Nanobody recognition of a Stage 0 sporulation protein A homolog

The target is a Stage 0 sporulation protein A homolog from Eubacteriales.

Target sequence: MLTIGICDDRPLPRQLLEAFIHLYEEEKDLLFDIHQFGSGEELLEEVNQRGMIFDLLFLDNSMKKLTGLETAKQIRQSASMSVCSIVFVTSADDHDQFRQVQPLHVVCKPGTKEIMDVILERVLVKKGLWSA

Starting nanobody, numbered sequentially along the chain: QVQLVESGGGLVQAGGSLRLSCAASGSTSSISVMGWYRQAPGKQRDFLAVISNKGSTGYADSVKGRFTISRDNAKNTAYLQMNSLKVEDTAVYYCAAYTEYSGFEPYWGQGTQVTVSS

Co-folded model of the target and the binder:
């Protein structure tokens, strides 16, 4: 079961992203453990103080205090989060700045169920391909 | 461009039922997902249900079992059947449409008021 975090300081984008994940859950007969966070600080508290481990994080970059990039840099400092896939949810065309948090899959401009399905499939394959 | 028009809102007594409709017009062939949301006075907009063009559905836990989303692709219309209505279901109900190109920012309707009286 994948553990997924959604971090955006705007509630509606978090709700909409979770809705797309629910469509995938029903279509594939899967169950994910989905958590929403209203700030990078809240997410980091769960990781650092409560020991929460995420397989996949969706981060908005334009958050008020910590940006998504700043949050991801701190996530990458945790050894327990070394295999976490990070997806930035952005409309910006310049994505080069996000490469510094180590090979994250391509930050995409999600807009379709098809794009969301591809992201989820990539993470599931990554987790399942290491089964030796 | 996509335009959405909600209808079917109104006043209903607790325990009653209501069916909302959302008709899409414009560039409707690009719509992959339609959904319903609501916003009560002073509250944030809440997710209720989504339906894909393949018929898969997702529901918020708060309405699962009481609300049913359906879709007529030929008419580009989504429906929300609401049963066992409670006073706390009182809100403005919004239709959303997600296209192949819109991202997480859907097209929104103007909303339709649902008022549940005790």
């Amino acid at each position: 079961m994948l553990t997924i975090g959604i971090c955006d300081d705007r509630p509606l984008p978090r709700q909409l992203l979770e809705a797309f994940i629910h469509l995938y859950e029903e279509e594939k007969d899967l169950l994910f453990d989905i958590h929403q966070f209203g700030s990078g600080e809240e997410l980091l508290e769960e990781v650092n103080q409560r020991g929460m481990i995420f397989d996949l994080l969706f981060l908005d970059n334009s958050m008020k205090k910590l940006t998504g990039l700043e949050t991801a840099k701190q996530i990458r400092q945790s050894a327990s989060m070394s295999v976490c896939s990070i997806v930035f949810v952005t409309s910006a065309d310049d994505h080069d700045q996000f490469r510094q948090v180590q090979p994250l899959h391509v930050v995409c401009k999600p807009g379709t169920k098809e794009i969301m399905d591809v992201i989820l499939e990539r993470v599931l394959v990554k987790k399942g391909l290491w089964s030796a | 461009q996509v335009q959405l028009v909600e209808s079917g809102g109104g006043l209903v007594q607790a325990g009653g039922s209501l069916r909302l409709s959302c008709a899409a017009s414009g560039s409707t062939s690009s719509i992959s997902v339609m959904g319903w949301y609501r916003q009560a006075p002073g509250k944030q907009r809440d997710f209720l249900a989504v339906i894909s063009n393949k018929g898969s559905t997702g529901y918020a836990d708060s309405v699962k079992g009481r609300f049913t989303i359906s879709r007529d692709n030929a008419k580009n219309t989504a429906y929300l059947q609401m049963n066992s209505l409670k006073v706390e279901d009182t809100a403005v109900y919004y239709c959303a449409a997600y296209t192949e190109y819109s991202g997480f920012e859907p097209y929104w309707g103007q909303g339709t008021q649902v008022t549940v009286s005790s």

All structures and binding outcomes described here come from computational prediction, not from measurement.

The first candidate carries S102->Y in CDR3, and its predicted affinity is lower than that of the starting design. The serine has no stable contact with the target, and the tyrosine only grazes the target's loop residues P110 and G111. The ring seems to add bulk without finding a surface to rest on. The starting nanobody remains the working design.

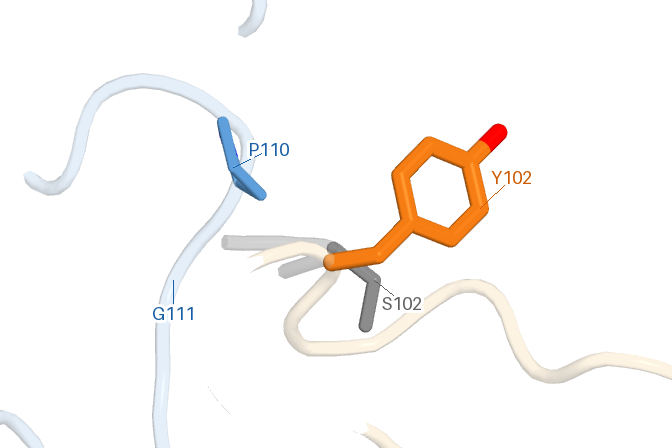
S102->Y near target P110 and G111, with the old side chain in gray, the new one in orange and target residues in blue. Here and below, any dashes link polar atoms that lie close in one sampled model; the text goes by what most predictions agree on, which may be fewer bonds.

Pairing I51->W in CDR2 with S102->D in CDR3 gives a much poorer predicted binder. In the working design, I51 lightly touches target L23 and S102 has no lasting partner. The candidate cannot be placed reliably on the target, so the effects of the large indole and the new charge cannot be separated. Neither is kept.

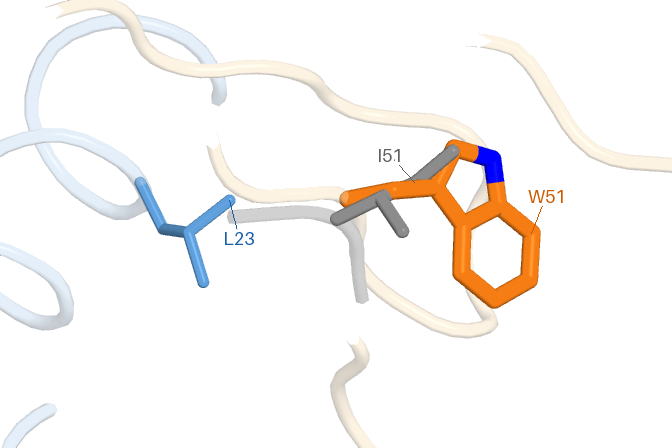
I51->W beside target L23.

With S52->W in CDR2 and F104->Y in CDR3, predicted affinity falls sharply, and again no dependable binding mode emerges. S52 had rested against target K113, while F104 lay among target L17, F20, P110 and M116 and formed a main-chain hydrogen bond with P110. Tryptophan may crowd the first site, or a hydroxyl may suit the nonpolar second site poorly. Both substitutions are discarded.

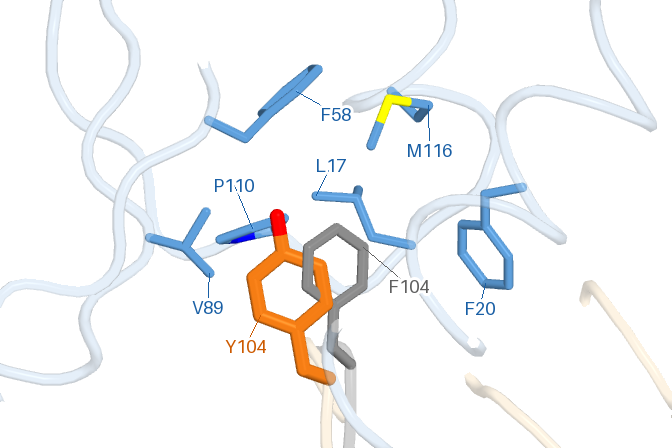
F104->Y, laid onto the earlier design's pose, among target L17, F20, P110 and M116.

The substitution F104->Q alone makes predicted affinity much higher. Glutamine gives up the ring's hydrophobic contacts and the backbone hydrogen bond, retaining only a light touch on target P110. Elsewhere, binder V50 gains contact with target F20, and binder E100 with target E114. The local losses do not explain the improvement, but a flexible polar residue may let the rest of the nanobody settle more comfortably. This becomes the working design.

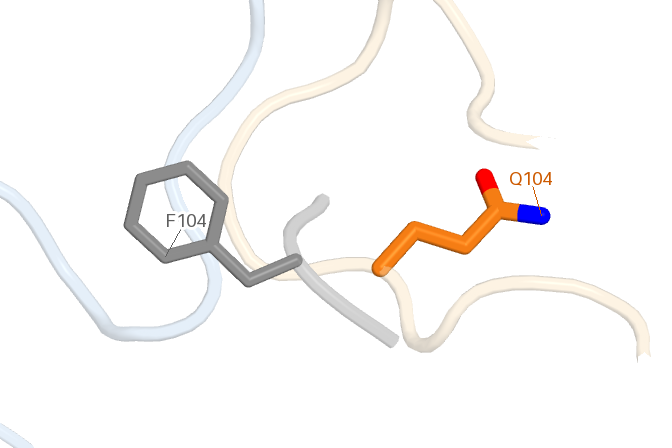
F104->Q, with the old binder laid onto the new pose and no target residue close enough to be drawn.

Combining G103->E with the reversion Q104->F, both in CDR3, is computed to be strongly unfavorable. Like the glycine, E103 only skims the target around C108 and K109, and the restored phenylalanine now leans on target C108. Binder F47 gains a backbone hydrogen bond to target Q15 but leaves L16, binder V50 leaves target F20, and binder S52 loses its hydrogen bond to target E27. Changes in CDR3 thus appear to reach across the interface. The pair is not retained.

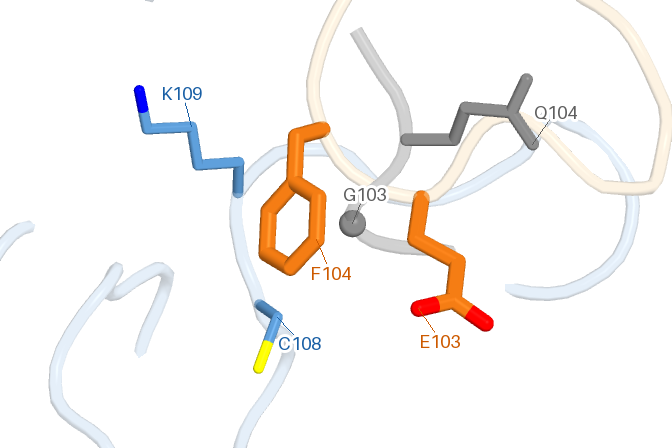
Q104->F and G103->E near target C108 and K109, with the old binder laid onto the new pose.

Predicted affinity decreases greatly with V50->M in CDR2 and G103->H in CDR3. Methionine covers the same helical residues as valine, target A19, F20 and L23, while histidine loses the glycine's light contact with target C108, K109 and P110. Binder T57 gains a hydrogen bond to target E26. The loop may need the backbone freedom of glycine, although the methionine could also contribute to the loss. The working design stands.

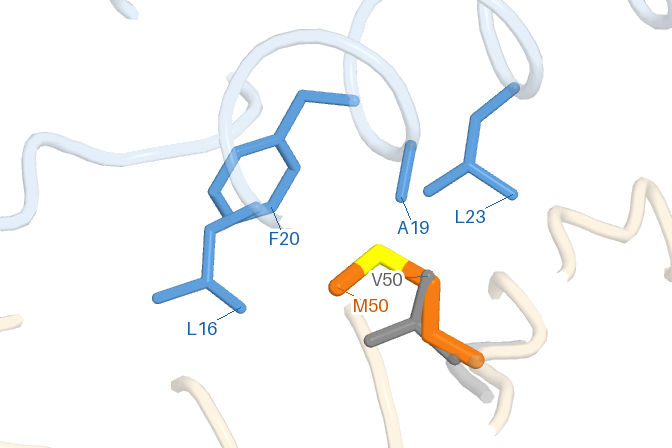
V50->M against target L16, A19, F20 and L23.

A candidate with Y101->F and P106->S in CDR3 is a far poorer predicted binder. Y101 only brushes target T112, whereas F101 sinks among target L17, F20, V89, V107 and M116 and makes a backbone hydrogen bond with G111. S106 loses the proline's slight contact with target P110. The nanobody shifts, breaking the hydrogen bond from its S32 to target E114 and the contact of its V33 with target K113. Burying the ring may come at the expense of the wider fit, or the loop may miss the rigid proline. Neither change is kept.

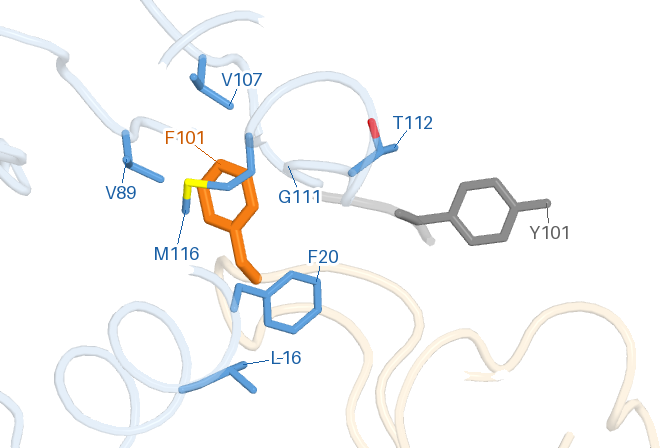
Y101->F among target F20, V89, V107, G111 and M116, with the old binder laid onto the new pose.

When S56->D in CDR2 accompanies Y98->M in CDR3, predicted affinity is much lower and the model finds no convincing complex. S56 had lain against target L23, E26 and E27, hydrogen bonding to E27, and Y98 had covered target L16 and F20. An aspartate beside these glutamates would be expected to repel them, though this pair alone cannot establish the cause. The candidate is set aside.

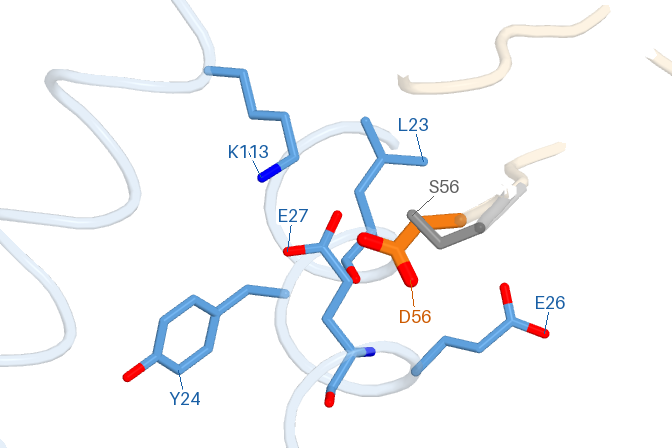
S56->D, laid onto the earlier design's pose, near target L23, E26, E27 and K113.

The CDR2 substitutions K54->A and G58->Y together increase predicted affinity. The lysine had been only marginally in contact with target E27, and the alanine has no steady partner. Tyrosine turns the glycine's glancing approach to the helix into close packing on target A19 and H22, although binder F47 loses target L16 and binder V50 loses target A19 and F20. The ring is a plausible source of the gain, but its effect is not isolated. Both substitutions enter the working design.

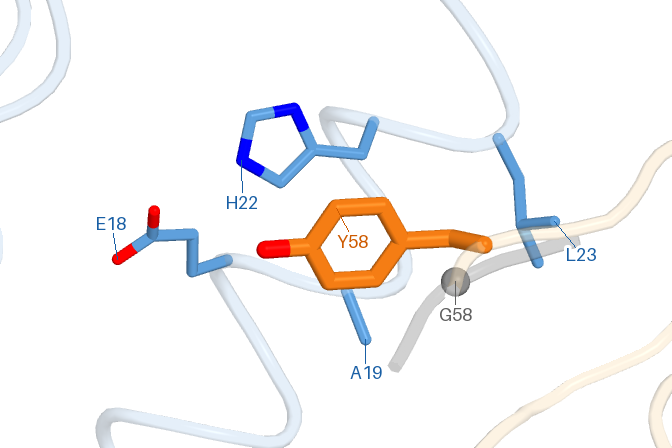
G58->Y alongside target E18, A19, H22 and L23.

Introducing V50->W in CDR2 and G103->F in CDR3 is computed to be highly unfavorable, leaving no trustworthy pose. In the working design, V50 sits on target L23 and the backbone of G103 hydrogen bonds to that of target P110. Both small residues lie close to the target, where there may be no room for an aromatic ring. Valine and glycine stay.

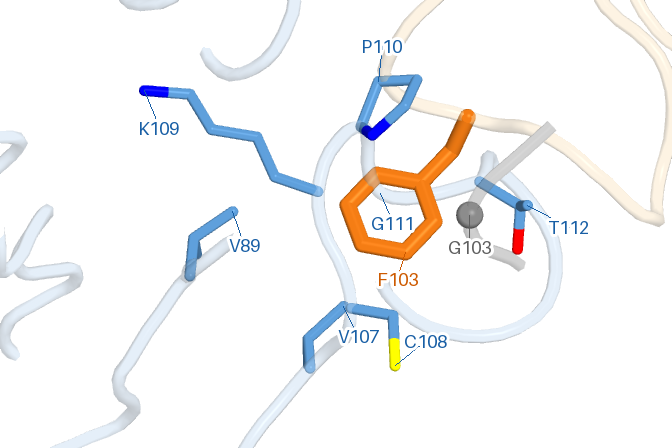
G103->F, laid onto the earlier design's pose, near target V89 and the stretch from V107 to T112.

S56->G in CDR2 with Y101->W in CDR3 also yields a much poorer predicted binder, with no well-defined placement. Glycine removes the side chain that contacts target E26 and E27 and hydrogen bonds to E27. Tryptophan enlarges a residue that had only skirted target T112. Either a looser CDR2 or a crowded CDR3 could be responsible, and neither change goes forward.

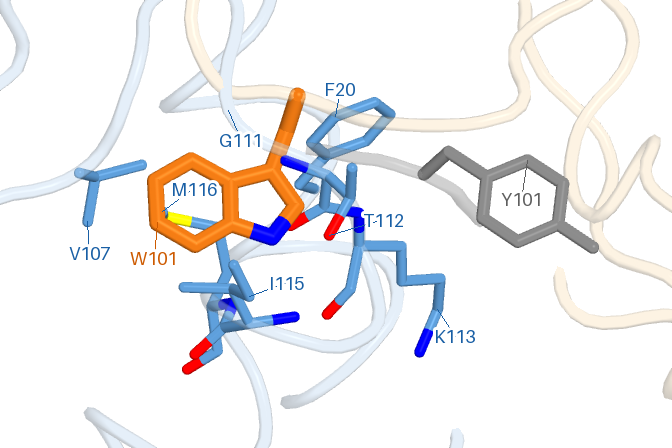
Y101->W, laid onto the earlier design's pose, near target F20, G111, T112, K113 and M116.

On its own, the reversion Q104->F lowers predicted affinity steeply. Where glutamine just reaches target P110, phenylalanine engages target L17, F20, V89, G111 and T112 and forms a backbone hydrogen bond with G111. Binder F47 regains its backbone bond to target Q15, but binder S32 loses its bond to target E114. Once more, a ring in this hydrophobic patch seems to compete with the fit elsewhere. The working design keeps glutamine.

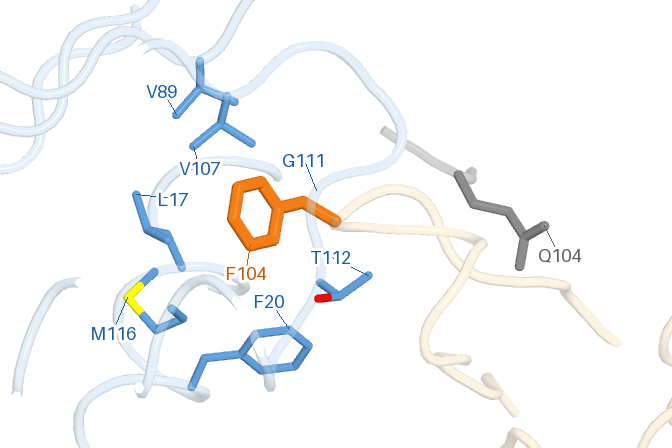
Q104->F among target L17, F20, V89, G111 and T112, with the old binder laid onto the new pose.

Y98->F in CDR3 leaves predicted affinity essentially unchanged. Both rings lie on target L16 and F20, which suggests that the contact depends on nonpolar surface and owes little to the hydroxyl. With no clear gain, the tyrosine is retained.

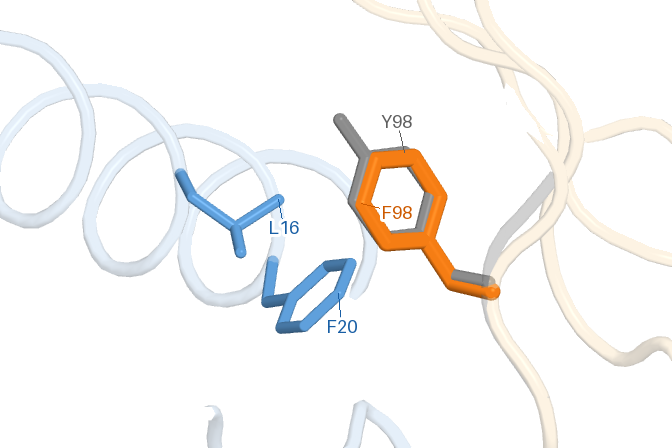
Y98->F against target L16 and F20.

Predicted affinity is far lower for S56->R in CDR2 combined with P106->I in CDR3. Arginine still touches target E27 but, despite its complementary charge, loses the serine's hydrogen bond and its contact with target E26. Isoleucine packs against target L16 and P110, where proline only grazed P110. Binder Q44 reaches target P11 and binder Y58 hydrogen bonds to target H22, yet the bonds from binder S32 to target E114 and from binder S52 to target E27 disappear. Either substitution may disturb these polar anchors, and both are dropped.

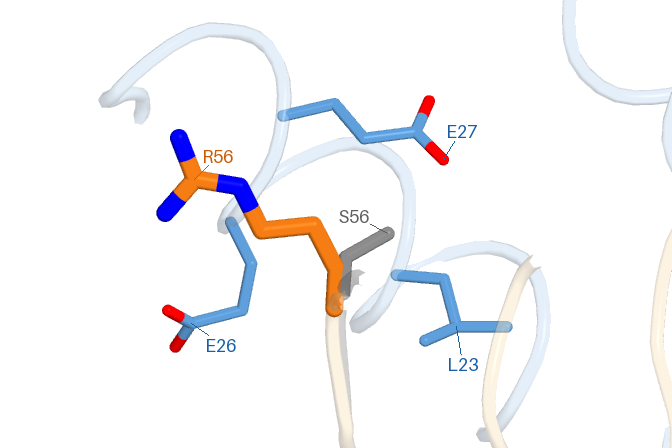
S56->R beside target L23, E26 and E27.

Tested alone, Y98->M is computed to be roughly neutral. Methionine covers target L16 and F20 as tyrosine does. Gains elsewhere, including binder R45 on target L12 and binder V50 on target A19, come with losses between binder S52 and target E27 and between binder E100 and target E114. This tolerance points to aspartate as the likelier problem in the earlier pairing with S56->D, although the working design has changed since then. Y98 stays.

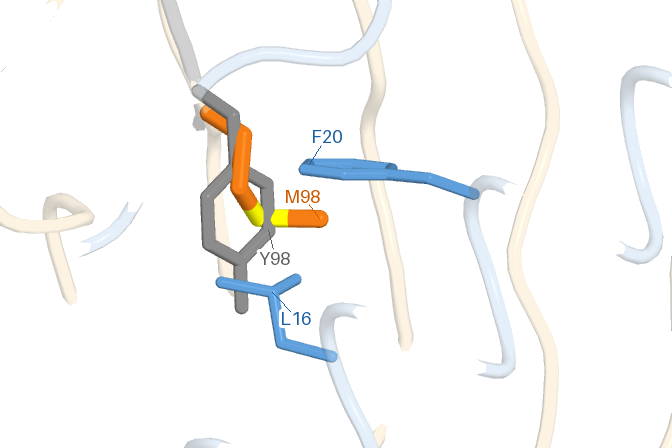
Y98->M against target L16 and F20.

The candidate bearing S56->A in CDR2 and E100->N in CDR3 is a better predicted binder. Alanine forgoes the hydrogen bond to target E27 but lies against target L23 as well as E26 and E27, and binder A54 now also meets E27. Asparagine preserves the contact with target E114 while removing a negative charge from beside that glutamate. Closer packing and relief of repulsion are both reasonable explanations, and their shares are unknown. This becomes the working design.

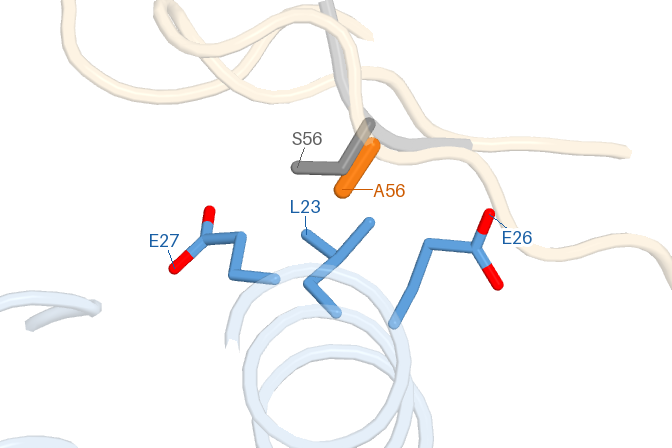
S56->A beside target L23, E26 and E27.

With T57->S in CDR2 and E105->D in CDR3, predicted affinity is about the same. Binder residue 57 still only brushes target L23 and E26, and residue 105 does likewise with target P110. Shortening these peripheral side chains while preserving their chemistry appears to matter little. The working design is unchanged.

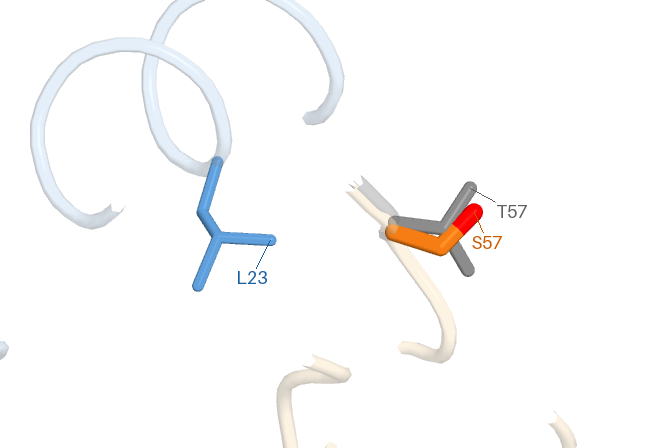
T57->S near target L23.

Q104->L in CDR3 brings a large decrease in predicted affinity. In place of the glutamine's faint contact with target P110, leucine packs on target L16 and F20 and makes a backbone hydrogen bond with G111. Meanwhile, binder A54 parts from target E27 and binder N100 from target E114. The penalty at this position therefore extends beyond aromatic rings, and may reflect a nonpolar side chain drawing CDR3 into a less suitable arrangement. Glutamine is retained.

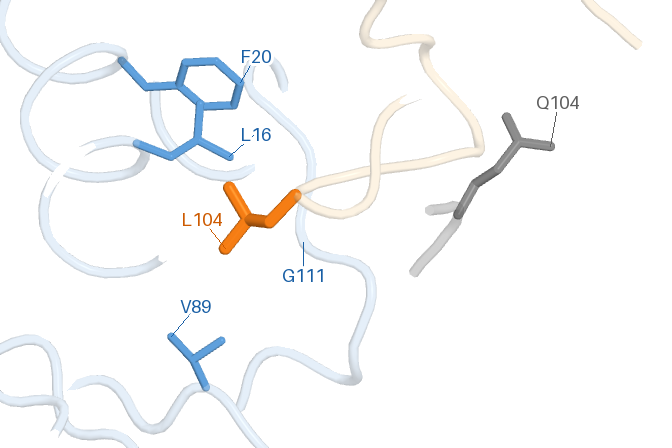
Q104->L among target L16, F20, V89 and G111, with the old binder laid onto the new pose.

The best design overall carries K54->A, S56->A, G58->Y, E100->N and F104->Q. Its predicted affinity is much higher than that of the starting nanobody, and its interface is modelled with confidence.

Final sequence: QVQLVESGGGLVQAGGSLRLSCAASGSTSSISVMGWYRQAPGKQRDFLAVISNAGATYYADSVKGRFTISRDNAKNTAYLQMNSLKVEDTAVYYCAAYTNYSGQEPYWGQGTQVTVSS

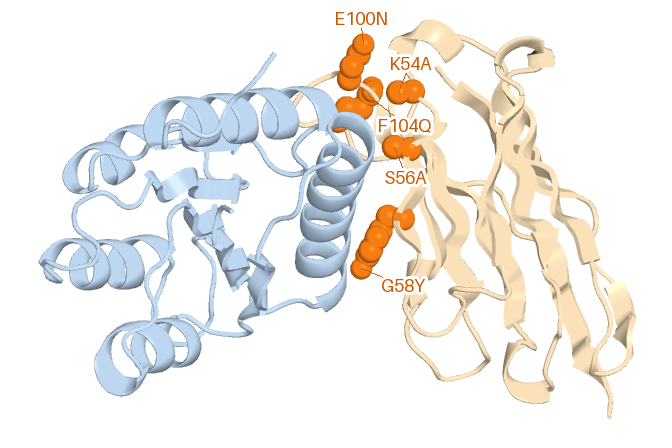
The whole final complex, with the target in pale blue, the binder in pale orange and side chains that differ from the start as orange spheres.

The predictions favor a binder that covers the exposed face of the target helix running from L12 to E27 with nonpolar and aromatic side chains. Binder Y37 meets target L12, F47 meets A19, V50 meets L23, and Y58 meets A19 and H22, while binder V33 spans target F20, L23 and K113. Binder position 98 covers target L16 and F20, and tyrosine, phenylalanine and methionine serve about equally there.

Near the target's acidic residues, the favored side chains are small or polar and carry no charge. Binder S52 hydrogen bonds to target E27, with A54 and A56 lying close by. Binder S32 hydrogen bonds to target E114, and N100 rests against that same glutamate. In CDR3, the predictions favor glycine at 103, whose backbone bonds to target P110, and most clearly glutamine at 104.

The clearest thing to avoid is phenylalanine or leucine at binder position 104, even though each makes more local contact than glutamine. Larger residues at 50, 52 and 103, charged residues at 56, and replacements of Y101 or P106 also warrant caution, though they appear only in unfavorable pairs. Against this target, the predictions favor preserving the fit along the helix and the polar contacts at E27 and E114 over burying more of CDR3.